The target is an OB domain-containing protein from Archaea, and the binder is a nanobody.

Target sequence: MANKRARRRGILKSSVQRLQVKDLKPNRPINRLDLIVLRVYPRRLIYSETYTGPVAAACGRDETGLVGIILWNEQIDLIRIGDIIRFESGWCQMRDGELVVSTGLHGKLRIIDR

Starting nanobody sequence: EVKLVESGGGLVQPGGSLRLSCAASGSGVIFAAMGWYRQTPGKQRDLVADIYRNGKTSYGDSVKGRFTISRDNTKNTVYLQMNSLKPEDTAVYYCYGSDEYVGPYWGQGTQVTVSS

A model of the two together, with the target as the first chain:
Amino acid sequence: MANKRARRRGILKSSVQRLQVKDLKPNRPINRLDLIVLRVYPRRLIYSETYTGPVAAACGRDETGLVGIILWNEQIDLIRIGDIIRFESGWCQMRDGELVVSTGLHGKLRIIDR
Amino acid sequence: EVKLVESGGGLVQPGGSLRLSCAASGSGVIFAAMGWYRQTPGKQRDLVADIYRNGKTSYGDSVKGRFTISRDNTKNTVYLQMNSLKPEDTAVYYCYGSDEYVGPYWGQGTQVTVSS
């Protein structure tokens, strides 16, 4: 825990800009967002006109707040509670009145600390 | 396959008007949100406007009062009426669409150039 927080503070001091949860707005791209995964909910199969496949919700946080996460396909099995994950070129949207973040169609999700 | 096709871009003098259109084709899905971003070379895409299926809208600060977004759900099409155009509105305008779980889908972009 202390090493993860020290690394995040070091990242924040670098010249690389990133978003924080408090800065998120719906229908916006995410250049970079780092979150600690707090919970991963059971997957369910989604049938929509644009997507059919497994989806799982998750919850994450940074020092500024909590946010929902949408995970698809192999992402669901990669992510564990306690991971620090990074979204790059991700997407923020409103779902059921709450902000959620994901990779969208074109973003990347990486585990940066476990 | 979902595709977004923009039209209506072009060259216009300052103070002029343009109307952009973007039609979604594919599975017949009506997006939860549709809208427009714009981008100048070397910069990130900026929100211009978006509109939800229920008609709720939002606008970027620099275009409020000058641009109007609307949509026709029966045609799965979004429109952007751009009035009082300024040179700083010069950009590639990208249509986007997003549904509840999946998105964003992006169009190829249409160039708008405002020049005297």

Every structure and every binding outcome below is a computational inference, not a laboratory observation. Residues are numbered sequentially along each chain as shown.

### Variant 1: positions 33 and 52

**Problem:** Two replacements are made: A to S at position 33 in CDR1, and Y to F at position 52 in CDR2. A33 makes only slight contact with the target's N27, while Y52 hydrogen-bonds to that same N27. What happens when the polar group moves from one position to the other?

**Solution:** The variant ranks higher and becomes the working design. S33 now hydrogen-bonds to target N27, and F52 lies against target P26 and M94. A likely reason is that the polar contact survives while the ring gains nonpolar neighbors, though the two effects are not separated.

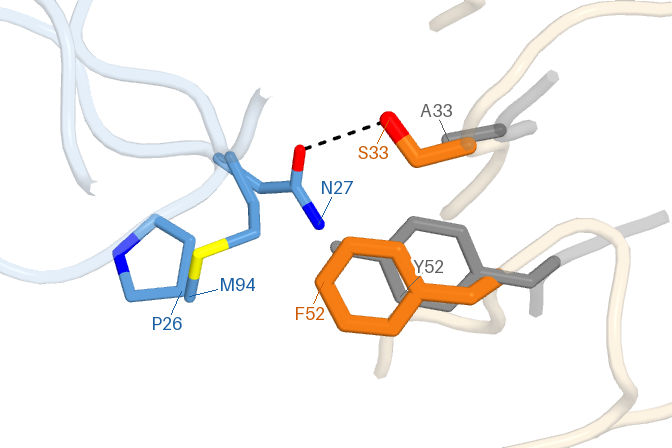
Y to F at position 52 and A to S at position 33, with old side chains in gray, new ones in orange and target P26, N27 and M94 in blue. Throughout, dashed lines are the polar contacts of just the one model drawn; some don't hold up in repeat predictions, and the text doesn't count them.

### Variant 2: positions 50, 100 and 101

**Problem:** The replacements are D to N at position 50 (CDR2), E to V at position 100 and Y to D at position 101 (both CDR3). D50 hydrogen-bonds to target N27 and forms a salt bridge with R28. E100 pairs with target R95, though target D96, also negative, is close by; its backbone hydrogen-bonds to Q93. Y101 hydrogen-bonds to target R44 and R95 and covers I46, V55 and W72. Can the interface take all three?

**Solution:** Predicted binding is greatly reduced, and the working design stands. The model no longer places the binder with confidence, so there are no new contacts to read. Losing two negative charges that face arginines probably contributes, but the three edits cannot be told apart.

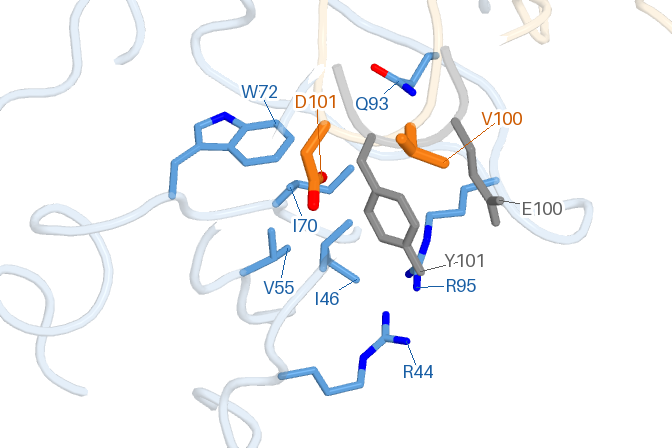
Y to D at position 101 and E to V at position 100, laid onto the earlier design's pose, near target R44, I46, V55, W72 and R95.

### Variant 3: positions 29, 96 and 102

**Problem:** Here V becomes F at position 29 (CDR1), Y becomes F at position 96 and V becomes L at position 102 (both CDR3). V29 touches target E49 and T50 and hydrogen-bonds to E49 through its backbone. Y96 hydrogen-bonds to target N27 and lies on N27 and W91. V102 sits against target Y51, W72 and L105. Do larger or less polar side chains suit these places?

**Solution:** The variant ranks higher, and all three replacements stay in the working design. The new side chains touch the same target residues as the old ones. Backbone hydrogen bonds from positions 28 and 29 to E49 disappear, as does the one from Y96 to N27, while P104 gains a backbone bond to target H106. Extra nonpolar surface may outweigh the losses, but the contacts alone do not settle it.

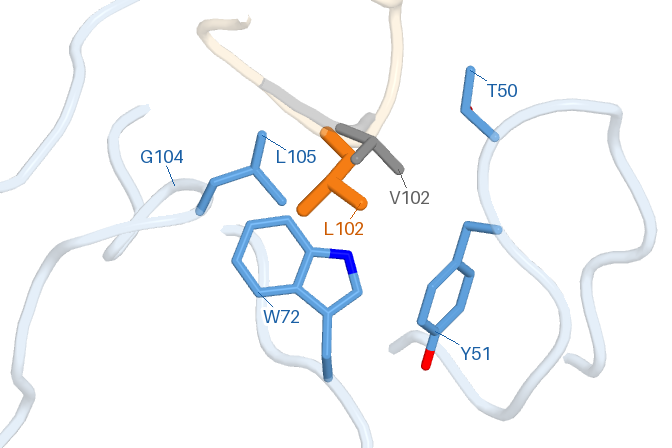
V to L at position 102, beside target Y51, W72 and L105.

### Variant 4: positions 98, 101 and 104

**Problem:** Three CDR3 residues change: S to E at position 98, Y to A at position 101 and P to G at position 104. S98 hydrogen-bonds to target W91. Y101 lies over target I46, V55 and R95 and hydrogen-bonds to R95. P104 rests on W91 and reaches H106 through its backbone. How much of this can be given up?

**Solution:** This one ranks far lower and is dropped. The predicted complex loses its confident placement, so the new contacts are unknown. Alanine is much smaller than tyrosine and probably leaves part of the target surface uncovered, but the other two edits may matter as much.

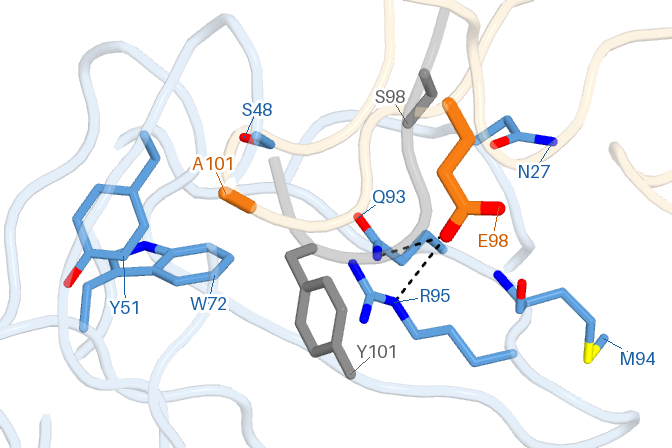
Y to A at position 101 and S to E at position 98, near target W72, Q93 and R95.

### Variant 5: position 27

**Problem:** A single replacement, S to D at position 27 in CDR1. S27 hydrogen-bonds to the target's E49. What does a negative charge do here?

**Solution:** Predicted binding is essentially unchanged, and the working design keeps S27. D27 has only marginal contact with E49, as might be expected of two negative side chains. The lost hydrogen bond seems to count for little.

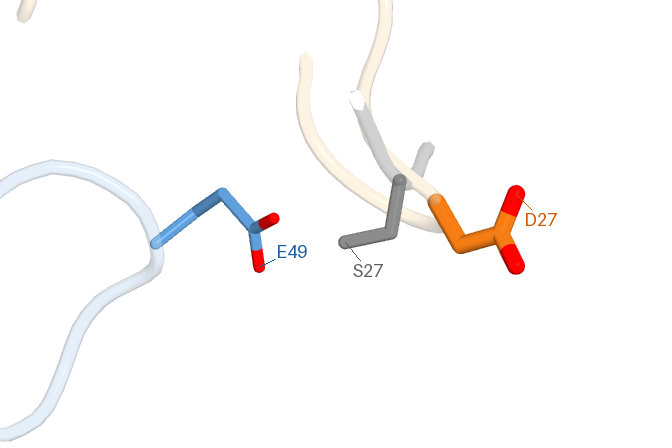
S to D at position 27, beside target E49.

### Variant 6: positions 27 and 99

**Problem:** S becomes G at position 27, and D becomes V at position 99 in CDR3. S27 hydrogen-bonds to target E49. D99 touches and hydrogen-bonds to target T50, and its backbone hydrogen-bonds to Q93. Are these polar side chains needed?

**Solution:** The variant ranks about level with the working design, which is retained. G27 hardly meets E49. V99 still rests on T50 and keeps the backbone bond to Q93, which may be why losing the hydrogen bond to T50 costs so little.

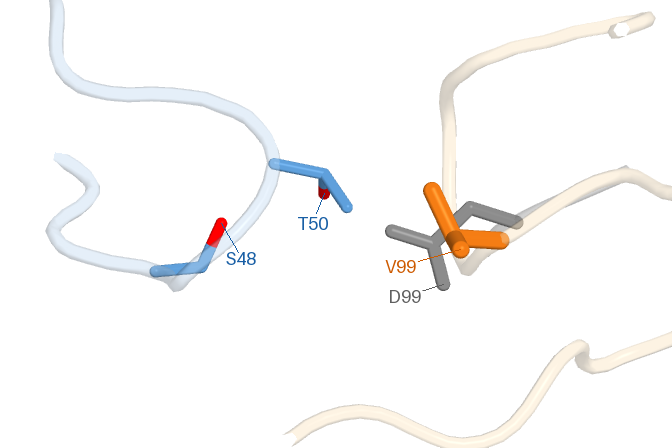
D to V at position 99, near target S48 and T50.

### Variant 7: positions 27, 96 and 105

**Problem:** The replacements are S to R at position 27, F to Y at position 96 and Y to F at position 105, the last two in CDR3. S27 hydrogen-bonds to target E49, F96 covers target N27 and W91, and Y105 lies against T50 and L105. Does moving hydroxyl groups around, with a positive charge added near E49, help?

**Solution:** Predicted binding is reduced, so the working design does not change. R27 makes little contact with E49 despite the opposite charges. Y96 and F105 touch the same target residues as before, and the binder's Y37 even gains contact with P29. The contacts do not explain the drop.

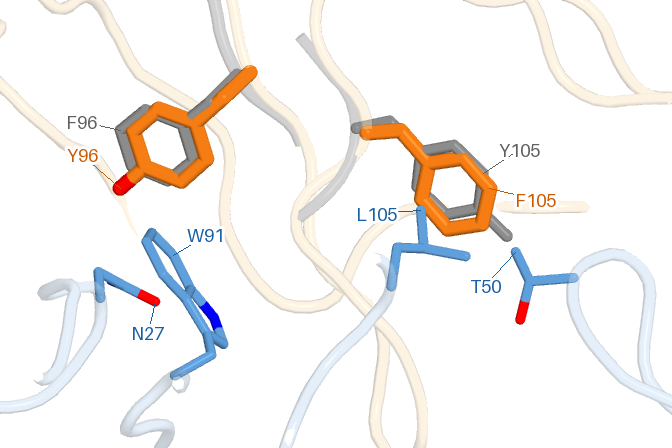
F to Y at position 96 and Y to F at position 105, near target N27, T50, W91 and L105.

### Variant 8: positions 98, 99 and 104

**Problem:** In CDR3, S becomes G at position 98, D becomes Y at position 99 and P becomes V at position 104. S98 hydrogen-bonds to target W91, D99 hydrogen-bonds to T50 and, through its backbone, to Q93, and P104 rests on W91. Will the loop still hold its place?

**Solution:** It ranks far lower and is set aside. No reliable placement remains to examine. Tyrosine is much bulkier than aspartate and may not fit beside T50, but nothing here isolates it from the changes at 98 and 104.

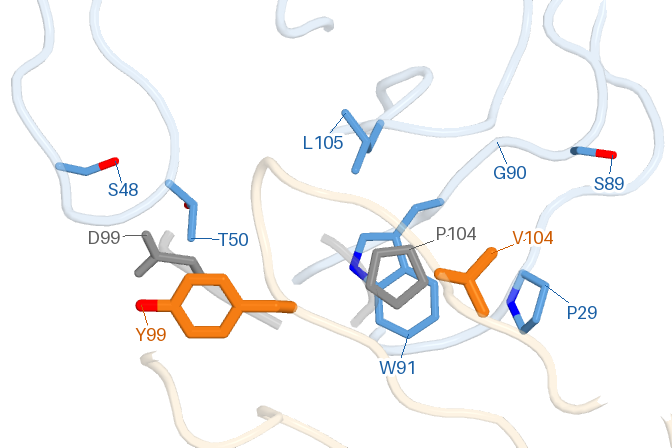
D to Y at position 99 and P to V at position 104, near target T50, W91 and L105.

### Variant 9: positions 96, 102 and 105

**Problem:** F to Y at position 96, L to F at position 102 and Y to V at position 105 are tried together. F96 covers target N27 and W91, L102 sits against Y51, W72 and L105, and Y105 touches T50 and L105. Can a larger residue at 102 make up for a smaller one at 105?

**Solution:** Predicted binding falls sharply, and the working design remains as it was. F102 adds contact with T50, and Y96 keeps its neighbors, but V105 has no lasting contact with the target. P104 also loses its backbone bond to H106. Valine is probably too small to replace tyrosine at 105, although the share of each edit is unknown.

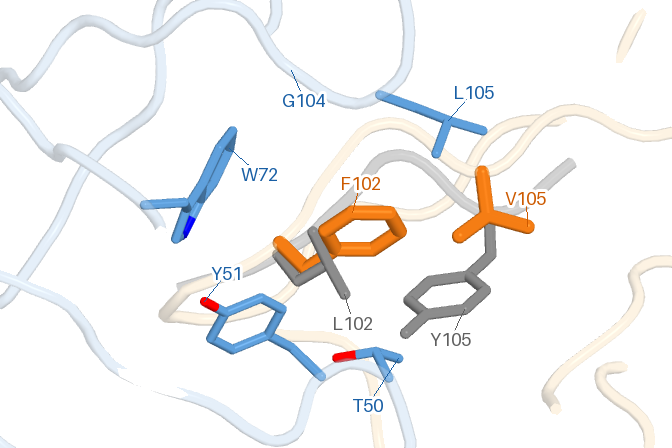
L to F at position 102 and Y to V at position 105, near target T50, Y51, W72 and L105.

### Variant 10: positions 52, 100 and 101

**Problem:** F returns to Y at position 52, E becomes G at position 100 and Y becomes F at position 101. F52 lies on target P26 and M94. E100 hydrogen-bonds to Q93 through its backbone. Y101 covers I46, V55 and R95 and hydrogen-bonds to R95. What do these side chains contribute?

**Solution:** The variant ranks lower and is not adopted. Y52 regains a hydrogen bond to target N27 but loses P26. G100 forms backbone bonds to Q93 and R95. F101 touches V55, I70 and R95, but without a hydroxyl it cannot keep the side-chain hydrogen bond to R95, which is one possible cause among three edits.

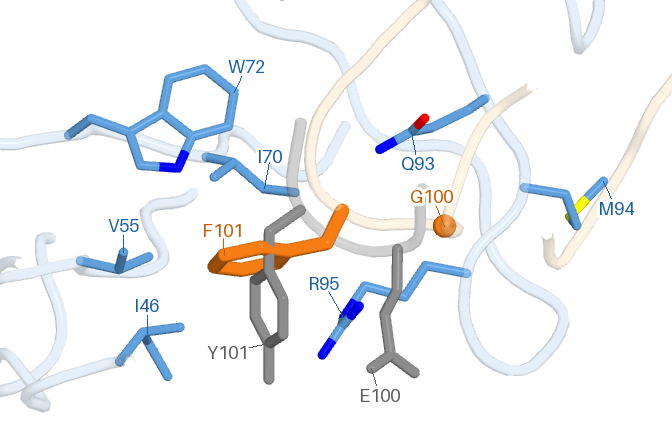
Y to F at position 101 and E to G at position 100, near target I46, V55, I70, Q93 and R95.

### Variant 11: positions 99, 100 and 103

**Problem:** Three neighboring CDR3 residues change: D to Q at position 99, E to D at position 100 and G to A at position 103. D99 contacts target T50 and Q93, E100 holds Q93 through its backbone, and G103 pairs backbone to backbone with L105. Are such modest changes harmless?

**Solution:** Predicted binding is reduced, and the working design is kept. The binder settles differently: F29 leaves E49 and T50, F96 leaves W91, and D50 forms a salt bridge with R28. Q99 only grazes Q93, D100 keeps its backbone bond, and A103 touches G104 and L105 without the backbone pairing. The added bulk at 103 may play a part, but the edits are not separated.

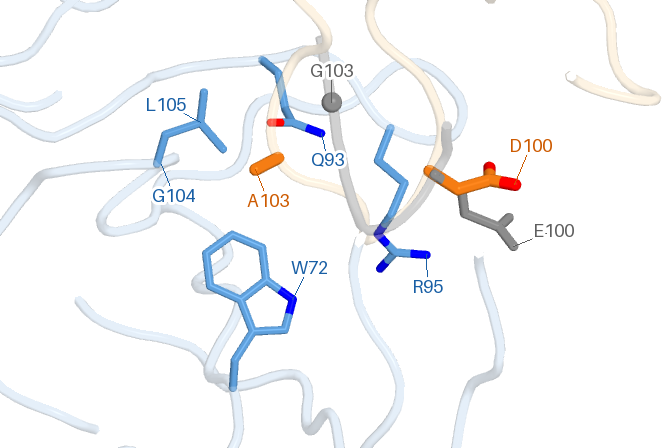
E to D at position 100 and G to A at position 103, near target Q93, R95, G104 and L105.

### Variant 12: position 98

**Problem:** One replacement, S to V at position 98 in CDR3. S98 hydrogen-bonds to the target's W91. Is a nonpolar side chain a fair exchange for that bond?

**Solution:** The variant ranks higher, and V98 enters the working design. V98 lies against target W91 and Q93. Nearby, L102 takes over the backbone pairing with L105 from G103, while F52 loses P26 and P104 loses H106. A nonpolar side chain probably suits the broad aromatic surface of W91.

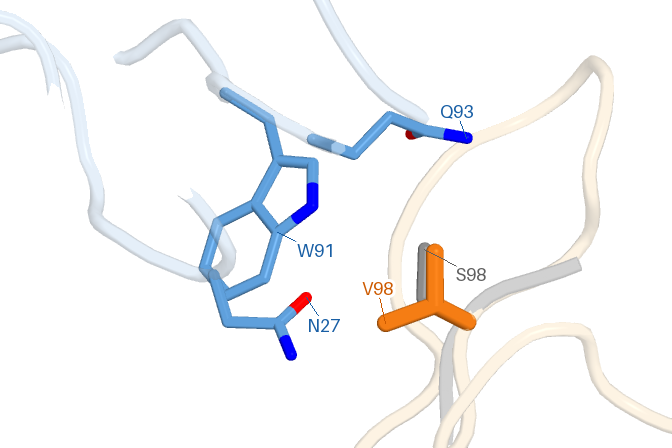
S to V at position 98, beside target W91 and Q93.

### Variant 13: position 50

**Problem:** D becomes H at position 50 in CDR2, with nothing else altered. D50 hydrogen-bonds to the target's N27. Can another polar residue do the job?

**Solution:** Predicted binding drops steeply, and D50 stays. The model gives no trustworthy placement for the variant. Histidine lacks aspartate's negative charge, which probably matters with target R28 next to N27.

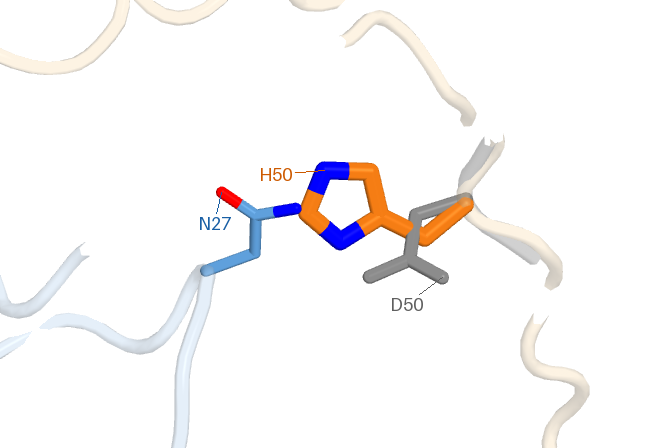
D to H at position 50, laid onto the earlier design's pose, beside target N27.

### Variant 14: position 103

**Problem:** G becomes A at position 103 in CDR3, this time alone. G103 has only slight contact with target W91 and Q93. Does one small methyl group make a difference?

**Solution:** It ranks far lower, and the working design keeps G103. The binder moves on the target: F29 loses E49 and T50, D99 loses its hydrogen bond to T50, and S33 bonds to Q93. A103 itself has no lasting contact. The likely reason is that there is little room for any side chain here.

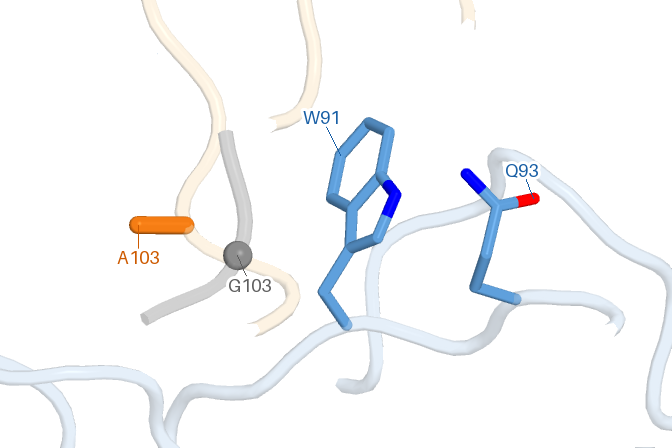
G to A at position 103, near target W91 and Q93.

### Variant 15: positions 96, 98 and 102

**Problem:** F to Y at position 96, V to S at position 98 and L to V at position 102 are combined. F96 covers target N27 and W91, V98 rests on W91 and Q93, and L102 touches T50, Y51, W72 and L105 while pairing with L105 through its backbone. What follows from smaller or more polar side chains?

**Solution:** Predicted binding is much reduced, and the variant is discarded. Y96 keeps its contacts, and S98 hydrogen-bonds to W91 but leaves Q93. V102 keeps only Y51 and L105 and loses the backbone pairing. Less nonpolar coverage is a plausible cause, shared among the edits in unknown proportion.

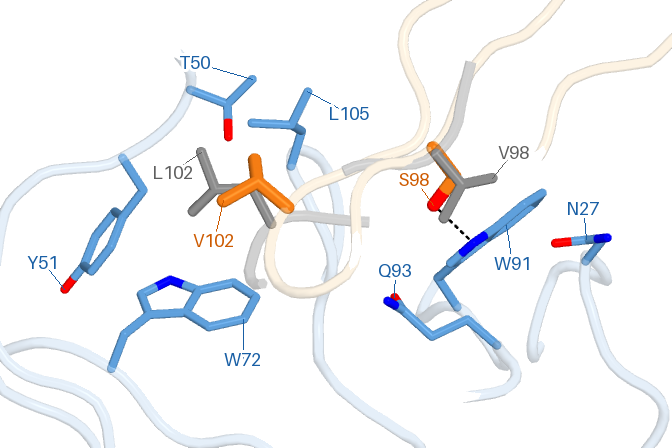
L to V at position 102 and V to S at position 98, near target Y51, W72, W91 and Q93.

### Variant 16: positions 28 and 29

**Problem:** In CDR1, G becomes K at position 28 and F becomes M at position 29. G28 makes slight contact with target E49, and F29 lies against E49 and T50. Does this edge of the interface need an aromatic ring?

**Solution:** Predicted binding is about the same, and the working design is left alone. K28 still only skims E49, while M29 touches both of F29's neighbors. Methionine is also large and nonpolar, which may be why it serves equally well.

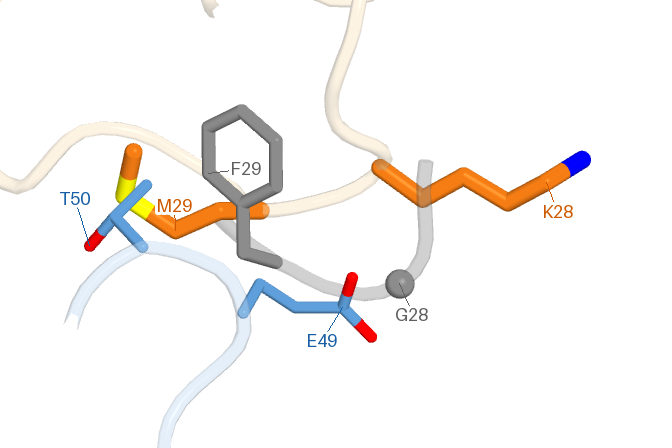
F to M at position 29 and G to K at position 28, near target E49 and T50.

### Variant 17: positions 99 and 101

**Problem:** D becomes S at position 99, and Y becomes M at position 101. D99 contacts target T50 and, through its backbone, Q93. Y101 covers I46, V55 and R95. Can a flexible nonpolar chain stand in for the tyrosine?

**Solution:** The variant ranks lower and is not taken up. S99 keeps every contact of D99, whereas M101 holds V55 and R95 but loses I46. The loss of the aromatic ring at 101 is the likelier cause, though S99 is not ruled out.

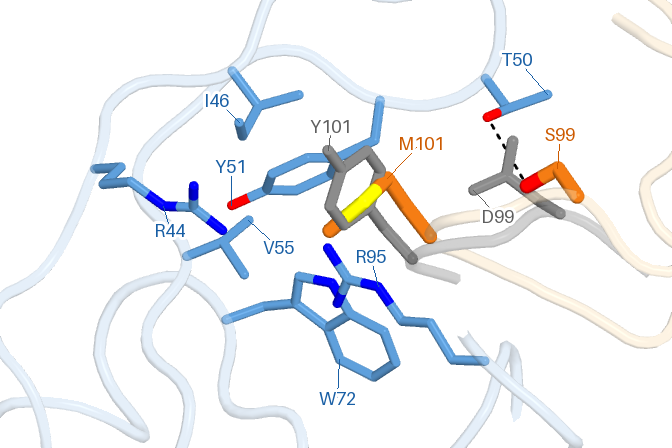
Y to M at position 101 and D to S at position 99, near target I46, T50, V55 and R95.

### Variant 18: positions 52, 96 and 100

**Problem:** The replacements are F to Y at position 52, F to L at position 96 and E to I at position 100. F52 lies on target M94, F96 covers N27 and W91, and E100 hydrogen-bonds to Q93 through its backbone. Which matters more here, shape or polarity?

**Solution:** Predicted binding is far lower, and the working design holds. Y52 hydrogen-bonds to N27 but leaves M94. L96 keeps W91 and loses N27. I100 retains the backbone bond and rests on R95. Leucine has no ring to spread over N27 and W91, a possible factor, but the question stays open because the edits came together.

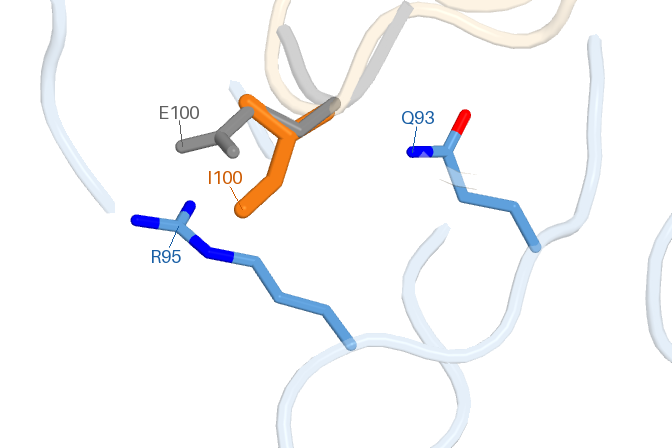
E to I at position 100, near target Q93 and R95.

### Variant 19: positions 33 and 102

**Problem:** S returns to A at position 33, and L returns to V at position 102. S33 hydrogen-bonds to target N27. L102 touches T50, Y51, W72 and L105 and pairs with L105 through its backbone. Are these two residues still earning their place?

**Solution:** The variant ranks lower, so S33 and L102 remain. A33 has little contact with N27, and V102 loses T50, W72 and the backbone pairing. Both a polar contact and some nonpolar coverage are lost, and either could account for the result.

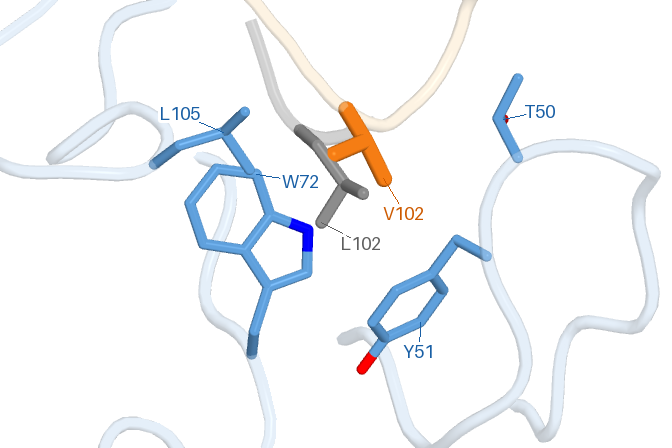
L to V at position 102, near target T50, Y51, W72 and L105.

### The final design

The best design overall is the working design with F29, S33, F52, F96, V98 and L102. It ranks far higher than the starting nanobody, and its predicted interface is confident.

Final nanobody sequence: EVKLVESGGGLVQPGGSLRLSCAASGSGFIFASMGWYRQTPGKQRDLVADIFRNGKTSYGDSVKGRFTISRDNTKNTVYLQMNSLKPEDTAVYYCFGVDEYLGPYWGQGTQVTVSS

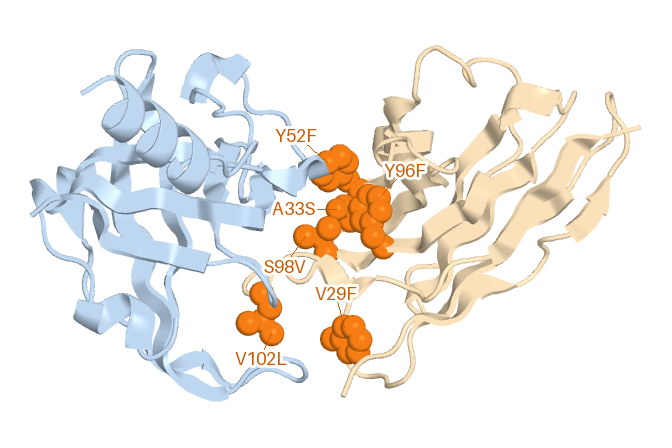
The whole final complex, with the target in pale blue, the binder in pale orange and the side chains that differ from the start as orange spheres.

### What this target wants from a binder

The predictions favor a CDR3 that offers mostly nonpolar and aromatic side chains to the target. The clearest case is position 98, where V over W91 and Q93 outranks S in a direct comparison. F at 96, L at 102 and Y at 101 also look favorable, since every alternative tried there ranks lower, but always alongside other edits. The same caution covers Y105, P104 and E100.

Two positions allow little freedom. Position 50 favors D, near N27 and R28: H alone is strongly disfavored, and N fares badly in company. Position 103 favors G, since even A, tested alone, costs a great deal.

Around N27 and M94, the predictions favor a small polar S at 33 and a nonpolar F at 52, although neither was tested alone. Position 29 suits a large nonpolar residue, either F or M.

Position 27 is more forgiving: D alone changes almost nothing. Position 99 accepts V when paired with G27, but other changes there accompany lower ranks. The things to avoid are losing the negative charge at 50, adding any side chain at 103, and trimming the nonpolar cover over W72 and W91.